# Shaping a minibinder for a MarR family regulator

The target is a DNA-binding MarR family transcriptional regulator from Actinomycetes: MKYLHYVTDRTSLTTTLDKVLHLSTLLAADQARFERETGLTSARIHLLWVLGLHGPSTQQVLASALEVTPRNVTGLVDGLVASGHVTRQPHPSDRRATLVTPTASGARAIRDLRESHADLAQQLFADVPASRLAAFDATLDETIATVTRLMKDHA

The starting minibinder has 88 residues: SPPRPGETWEERRARRRAEGETLAFLPGHYTGLTNEEQMQRALKNMLDVAKGYLKAGNEAQARKALEVFIEAYPDAADRARAEFEKLL

Predicted complex (target, then binder):
């Protein structure tokens, strides 16, 4: 944004944007640390998270939910099979289809991800008064919608 | 664990590390759903799969789907078992 002689009118907008960008950088750095410590890529962990939300799913359903190509999701599933977190099982109503299903180890990983997600939400927001959290949440919804629309315009 | 009365953020963080906090940040997947709604969606999807296995005569796989769900969502285990029994 170009500075004009009325800098004070625009400082809070750019300062707020700078905070969002800084938060994004902090989250990305911590995600990279998590990948190094566990050996699981963020994409494979994201697939496990989605499996926890959907239950047993075809690779087509997973590709759609993750917004990736069928080829890409196949590689993610292969990696999770190799690490023992998922299996491919017969689809109950279509013998030619398979469901990607968590193993017991995969289900424990999903539970651990859910618990850590809940713990982080508590660390970040438990002491924020309810009305301030609701206002922040609503502003985030609007911001996400705007960014999503802008990304579609450049696609 | 929840915050204790009078506990600062730093004190809570230290206590949680001592309690064995394993993961701080996780991949997000925006659904627009509350945690309860996400659990209900996952439960419904598990029950749909289990029903399909039962219709195909594969009770073992239906029960495995239930146990995997319960392992992932232990706080919903009683509800999941009750709904599963309605399919039998």
């Amino acid at each position: 944004m170009k500075y004009l002689h009325y800098v004070t009118d625009r400082t809070s907008l750019t300062t707020t944007l700078d905070k969002v960008l800084h938060l994004s950088t902090l989250l990305a750095a911590d995600q990279a640390r998590f990948e190094r410590e566990t050996g699981l890529t963020s994409a494979r962990i994201h697939l496990l998270w989605v499996l926890g939300l959907h239950g047993p799913s075809t690779q087509q359903v997973l590709a759609s939910a993750l917004e990736v190509t069928p080829r890409n999701v196949t590689g993610l599933v292969d990696g999770l099979v190799a690490s023992g977190h998922v299996t491919r099982q017969p689809h109950p109503s279509d013998r030619r289809a398979t469901l990607v299903t968590p193993t017991a180890s995969g289900a424990r990983a999903i539970r651990d991800l859910r618990e850590s997600h809940a713990d982080l939400a508590q660390q970040l927001f438990a002491d924020v008064p309810a009305s301030r959290l609701a206002a922040f949440d609503a502003t985030l919804d609007e911001t996400i919608a705007t960014v999503t629309r802008l990304m579609k315009d450049h696609a | 664990s929840p915050p204790r009365p009078g506990e600062t953020w730093e004190e809570r963080r230290a206590r949680r590390r001592a309690e064995g906090e394993t993961l701080a940040f996780l991949p997000g997947h925006y659904t627009g759903l509350t945690n309860e709604e996400q659990m209900q969606r996952a439960l419904k999807n598990m029950l749909d799969v289990a029903k399909g296995y039962l219709k195909a005569g594969n009770e073992a796989q239906a029960r495995k789907a239930l146990e995997v769900f319960i392992e992932a969502y232990p706080d919903a285990a009683d509800r999941a078992r009750a709904e599963f029994e309605k399919l039998l």

The site is mostly helical. A long binder loop lies against the target's Leu27, Ile45, Leu113 and Leu120, the binder's second helix crosses target Leu53, and its third ends near target Arg111 and Arg114.

All structures and outcomes here are computed rather than measured, with each swap judged by how a structure prediction rates the interface. Each round is compared with the reference, the best design so far. Swapped residues belong to the binder, and the residues they touch belong to the target.

## Round 1

Problem: Asp75, in the loop after the third helix, has no steady target contact. What does glutamate in its place do?

Solution: The design ranks better and becomes the reference. Glu75 forms a salt bridge with target Arg114, probably because one extra methylene brings the charge within reach.

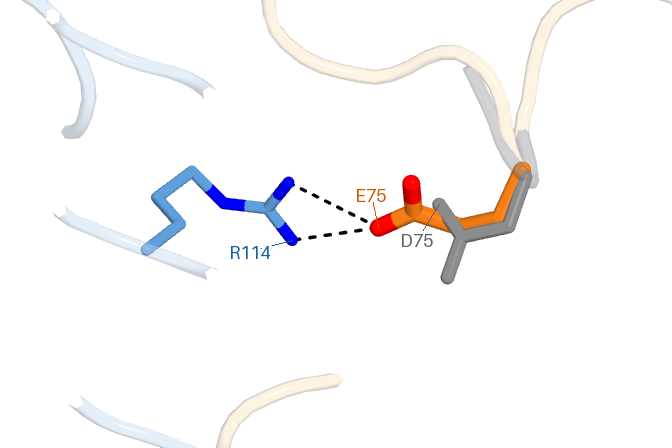
Glutamate (orange) in place of Asp75 (gray), with target Arg114 (blue). Only one of the repeated predictions is pictured each time, with dashes for its possible hydrogen bonds; the text counts only contacts that most of the models share.

## Round 2

Problem: Asn35, in the second helix, has no lasting contact. Glu71, in the third, touches Ala107 and Arg108 and pairs with Arg111. How do glutamate in place of Asn35 and methionine in place of Glu71 fare?

Solution: The pair ranks better, and both carry forward. Glu35 finds no partner, while Met71 rests on target Ala104 and Ala107. A nonpolar chain may suit these alanines enough to offset the lost salt bridge, though neither swap is tested alone.

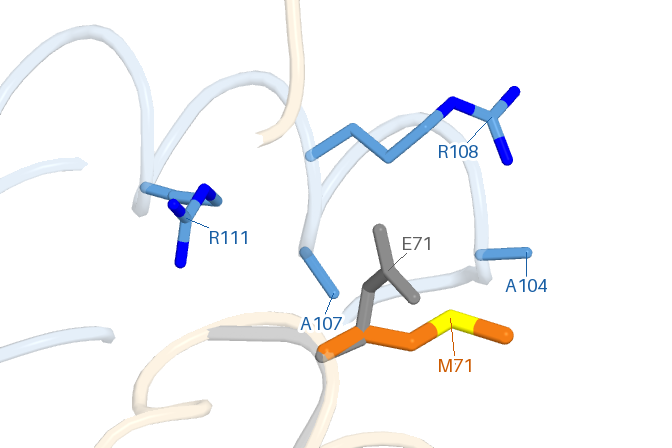
Methionine in place of Glu71, with target Ala104, Ala107, Arg108 and Arg111.

## Round 3

Problem: Glu75 pairs with Arg114. What happens with aspartate back in its place?

Solution: It ranks far worse, so glutamate stays. Asp75 loses the salt bridge, and binder Ala72 comes off target Ala107 and Ile110. With the charge unchanged, length is the likely explanation.

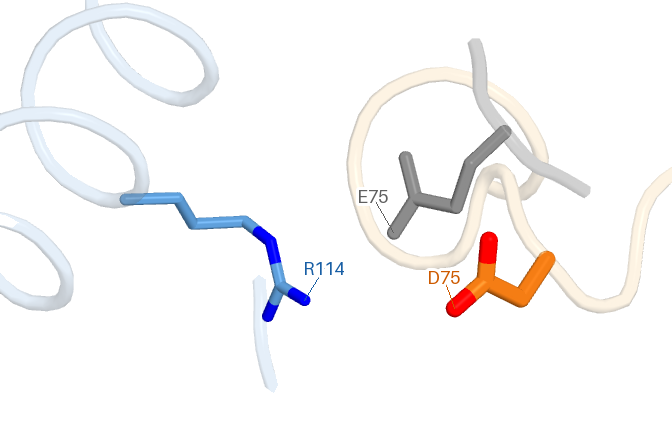
Aspartate in place of Glu75, with target Arg114.

## Round 4

Problem: In the long loop, Leu23 touches Ser116 and Asp119, and Phe25 lies on Leu27, Asp30 and Leu120. On the helices, Tyr53 meets Gln89 and Pro92, and Ala72 meets Ala107 and Ile110. What about proline in place of Leu23, glutamine in place of Phe25, tryptophan in place of Tyr53 and methionine in place of Ala72?

Solution: The ranking is about level, and the reference stands. The binder shifts, with Pro23 out of contact and Gln25 on target Ala28, while Trp53 and Met72 keep their predecessors' neighbors. Gains and losses may cancel.

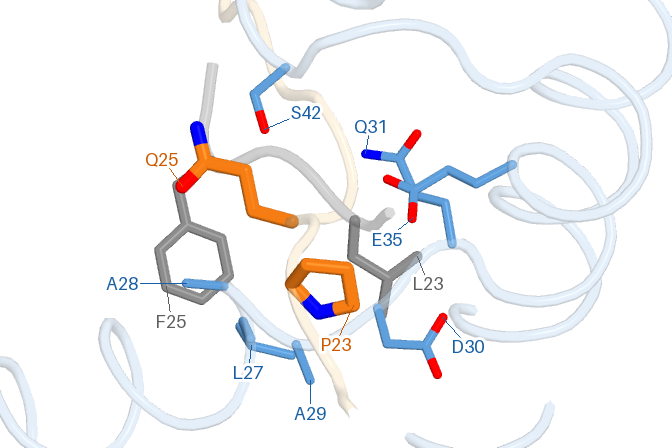
Glutamine in place of Phe25 and proline in place of Leu23, with the old binder overlaid on the new pose near target Leu27, Ala28 and Asp30.

## Round 5

Problem: Arg12, in the first helix, pairs with Glu115, and loop residue Leu26 touches Trp49, Leu113 and His117. Glu35 has no partner, and Gln61 grazes Gln89. What follows from leucine in place of Arg12, proline in place of Leu26, methionine in place of Glu35 and tyrosine in place of Gln61?

Solution: This set ranks better and becomes the reference. Leu12 has no steady contact, but Pro26 sits against target Phe34, Leu113 and Ser116, Met35 reaches Arg114, and Tyr61 covers Gln89 and Pro90. The binder's Trp9 and Glu10 also gain hydrogen bonds to target His85. A stiffer loop and a better seated first helix may contribute, but no single swap can take the credit.

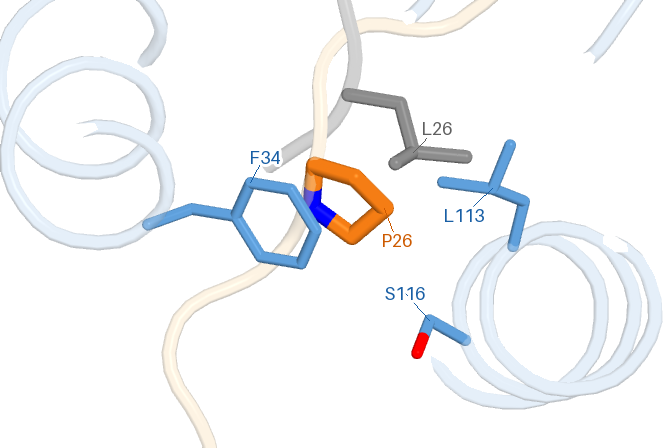
Proline in place of Leu26, with the old binder overlaid on the new pose near target Phe34, Leu113 and Ser116.

## Round 6

Problem: Trp9 nestles among Phe34, Thr38, Leu40, Ala109 and Asp112. Pro26 touches Phe34 and Leu113, Met35 touches Arg114, and Gln38 touches Leu53. How does the design take threonine in place of Trp9, tyrosine in place of Pro26, tryptophan in place of Met35 and valine in place of Gln38?

Solution: It ranks far worse and is dropped. In a shifted pose, Tyr26 meets target Trp49, Trp35 adds His117 and Val38 stays on Leu53. Thr9 has no steady contact, and binder Glu10 loses its partners, so a loosened first helix is one plausible cause.

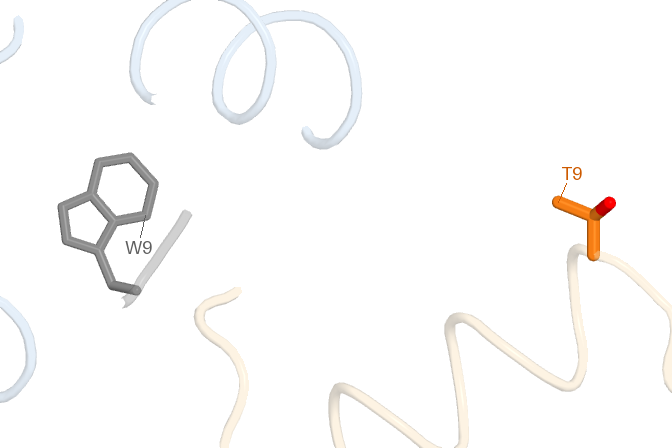
Threonine in place of Trp9, with the old binder overlaid on the new pose.

## Round 7

Problem: Gln38, in the second helix, leans on Leu53. What does tyrosine in its place change?

Solution: The variant ranks worse, and glutamine stays. Tyr38 touches target Trp49, Gly52 and Leu53 and hydrogen-bonds to the backbone there, but binder Glu10, His29 and Met35 each lose a contact. Accommodating the ring may cost more elsewhere than it gains locally.

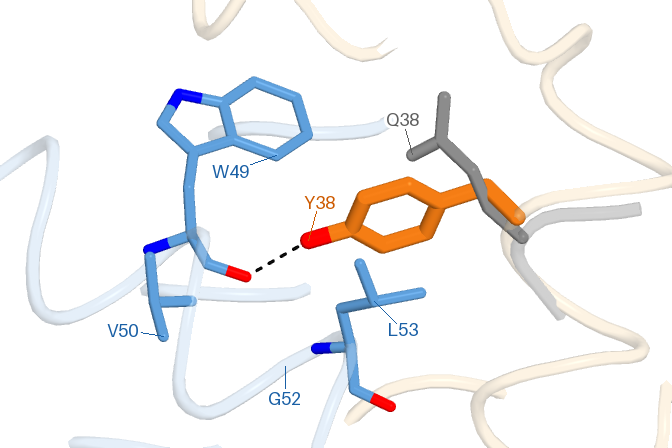
Tyrosine in place of Gln38, with target Trp49, Val50, Gly52 and Leu53.

## Round 8

Problem: Phe25 lies against Leu27, Asp30, Gln31 and Leu120, and Ala72 against Ala107 and Ile110. What comes of lysine in place of Phe25 and valine in place of Ala72?

Solution: Together they rank far worse, and neither is kept. Lys25 holds only target Leu120, while Val72 retains alanine's contacts. The lost ring is the likelier cause, although branched valine may also sit poorly in a helix.

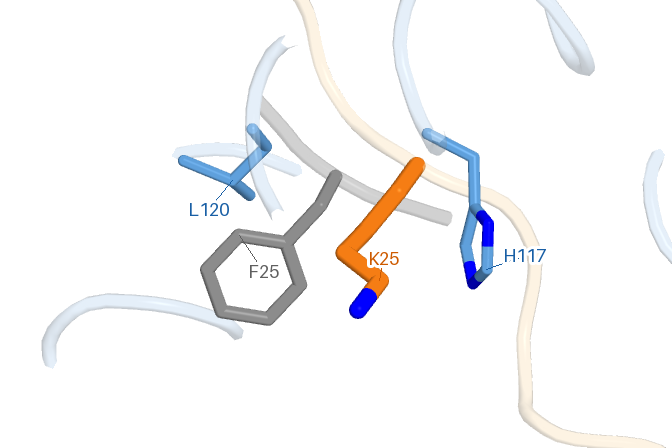
Lysine in place of Phe25, with the old binder overlaid on the new pose near target His117 and Leu120.

## Round 9

Problem: Trp9 covers the patch around Phe34 and Leu40 and hydrogen-bonds to His85. How does histidine in its place compare?

Solution: Histidine ranks worse, so tryptophan remains. His9 only brushes target Asp119, and binder Glu10 lets go of His85, Arg108 and Ala109. This lone swap suggests that the smaller, more polar ring cannot anchor the first helix as well.

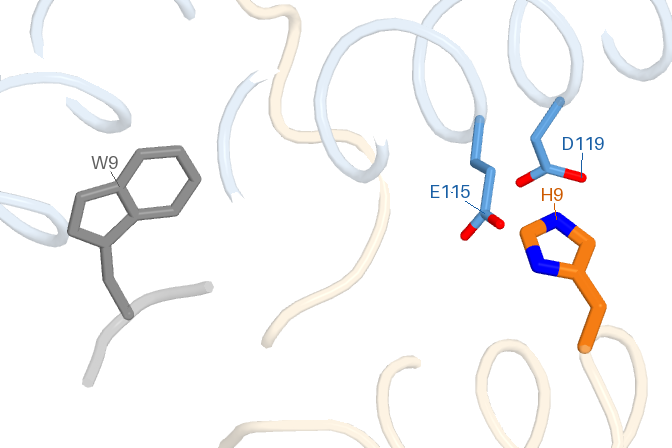
Histidine in place of Trp9, with the old binder overlaid on the new pose near target Glu115 and Asp119.

## Round 10

Problem: Ala24, in the long loop, touches Arg33 and Phe34, and Arg41, in the second helix, rests on Leu53. What about glutamate in place of Ala24 and asparagine in place of Arg41?

Solution: The result ranks far worse and is set aside. Glu24 lands near target Glu37, Asn41 hardly reaches Leu53, and binder Pro26 loses Phe34 and Leu113. Repulsion between the two glutamates and thinner packing could both contribute.

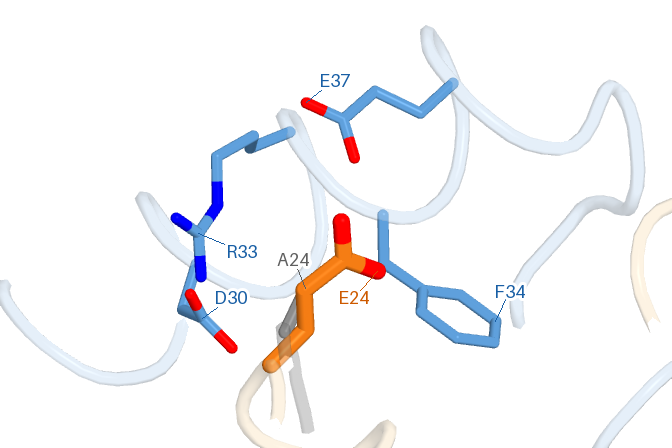
Glutamate in place of Ala24, with target Asp30, Arg33, Phe34 and Glu37.

## Round 11

Problem: Trp9 and Glu10 both hydrogen-bond to His85, Phe25 spans Leu27 and Leu120, and Tyr53 hydrogen-bonds to Gln89 and the Pro90 backbone. What happens with glutamate in place of Trp9, alanine in place of Glu10, arginine in place of Phe25 and tryptophan in place of Tyr53?

Solution: The reference holds, as this design ranks far worse. The pose moves, and Glu9 pairs with target Arg111 but sits near Glu115. Arg25 pairs with Asp30, Ala10 loses contact, and Trp53 lacks tyrosine's hydrogen bonds. The new salt bridges apparently cannot repay those losses.

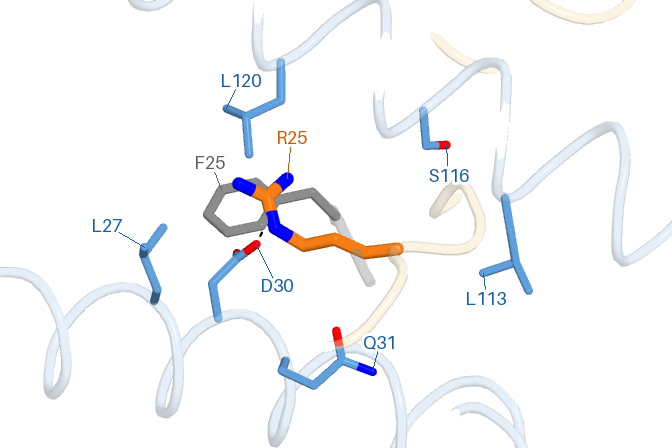
Arginine in place of Phe25, with target Leu27, Asp30, Gln31 and Leu120.

## Round 12

Problem: Trp9 hydrogen-bonds to His85, the Gly28 backbone to His46 and Tyr53 to Gln89, while Val68 touches Pro102. Where do leucine in place of Trp9, methionine in place of Gly28, isoleucine in place of Tyr53 and glutamine in place of Val68 leave the design?

Solution: It ranks far worse, and none carries forward. Met28 meets target His117, and Gln68 bonds to the Pro102 backbone. Leu9 and Ile53 keep some packing but lose their predecessors' hydrogen bonds, hinting that nonpolar contact alone is insufficient there.

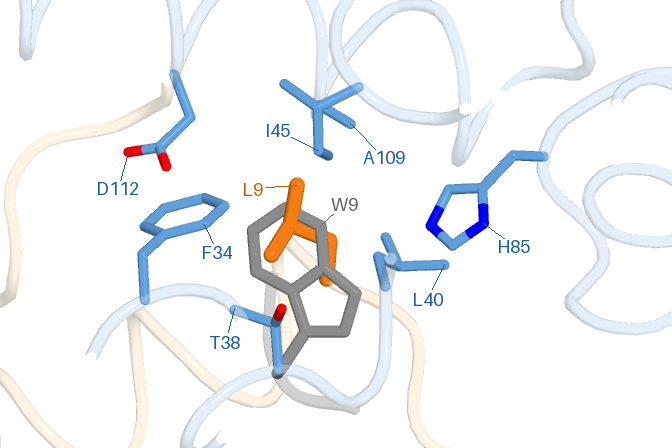
Leucine in place of Trp9, with target Phe34, Thr38, Leu40, His85 and Ala109.

## Round 13

Problem: Phe25 lies on Leu27 and Leu120. His29 hydrogen-bonds to His46, Asn45 to the Leu53 and His54 backbone, and Tyr53 to Gln89. What is the effect of aspartate in place of Phe25, phenylalanine in place of His29, leucine in place of Asn45 and asparagine in place of Tyr53?

Solution: This combination ranks far worse and is discarded. The prediction cannot place the binder reliably, so contacts cannot explain the result.

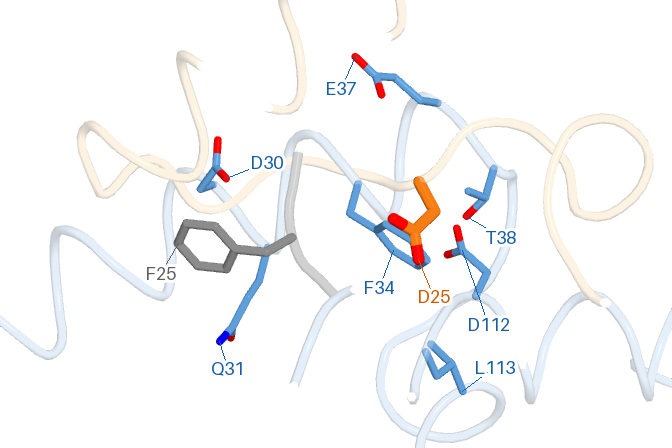
Aspartate in place of Phe25, with the variant overlaid on the reference pose near target Asp30, Gln31 and Phe34.

## Round 14

Problem: Phe25 covers Leu27 and Leu120, and Thr31 skims Leu53. Met71 and Ala72 lie along Ala104, Ala107 and Ile110. How about leucine in place of Phe25, phenylalanine in place of Thr31, and glutamate in place of both Met71 and Ala72?

Solution: The variant ranks far worse, leaving the reference unchanged. No trustworthy pose emerges. Charge beside target Ala107 and Ile110 might be costly, but earlier designs accommodate Glu71, and the cause remains open.

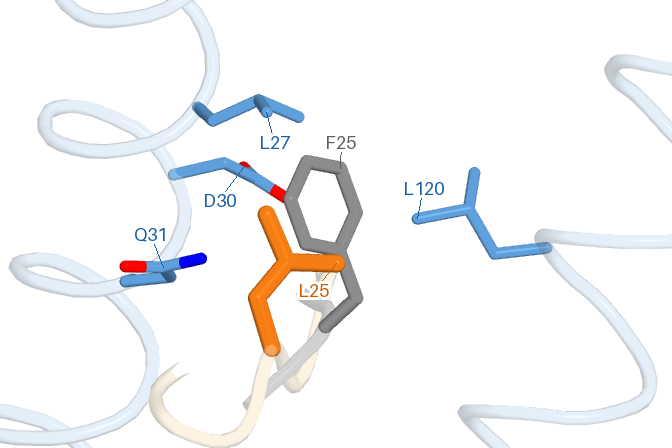
Leucine in place of Phe25, with the variant overlaid on the reference pose near target Leu27, Asp30, Gln31 and Leu120.

## Round 15

Problem: Phe25 contacts Leu27, Asp30, Gln31 and Leu120, while Tyr30, in the same loop, has no steady partner. What do alanine in place of Phe25 and glutamate in place of Tyr30 do?

Solution: They rank worse and are not kept. The binder shifts, Ala25 only grazes target His46, and Glu30 stays unengaged. Binder Trp9 also leaves Phe34, Thr38 and Leu40, suggesting that the loop helps position the first helix.

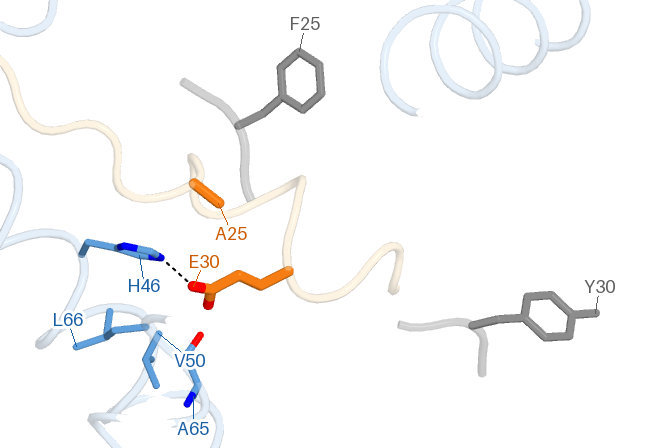
Alanine in place of Phe25 and glutamate in place of Tyr30, with the old binder overlaid on the new pose near target His46, Val50, Ala65 and Leu66.

## What this target wants

The best design comes from round 5: SPPRPGETWEELRARRRAEGETLAFPPGHYTGLTMEEQMQRALKNMLDVAKGYLKAGNEAYARKALEVFIMAYPEAADRARAEFEKLL

It ranks far better than the start and has a confidently predicted interface. Its changed residues are Leu12, Pro26, Met35, Tyr61, Met71 and Glu75.

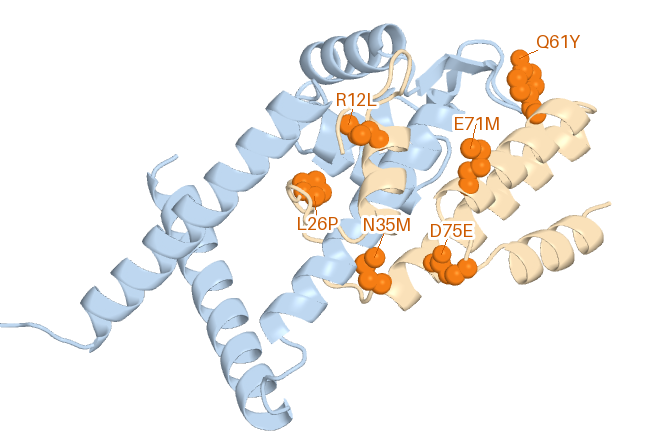
The whole complex, with the target pale blue, the binder pale orange and side chains that differ from the start as orange spheres.

The predictions most clearly favor three binder residues tested by single swaps. Glutamate at 75 reaches target Arg114, tryptophan at 9 covers the patch around target Phe34 while bonding to His85, and glutamine at 38 fares better than bulky tyrosine beside target Leu53.

Grouped swaps give softer support to alanine at binder position 24, phenylalanine at 25 and proline at 26, along with hydrogen-bonding tyrosine at 53, tyrosine at 61 and methionine at 71. Phe25 is never swapped alone, and one variant lacking both it and Tyr53 ties an earlier reference.

The predictions disfavor shortening Glu75 or shrinking Trp9 and, less certainly, putting an acid at 24 or either charge at 25. They favor keeping the first helix and the long loop seated together over adding local contacts that unsettle them.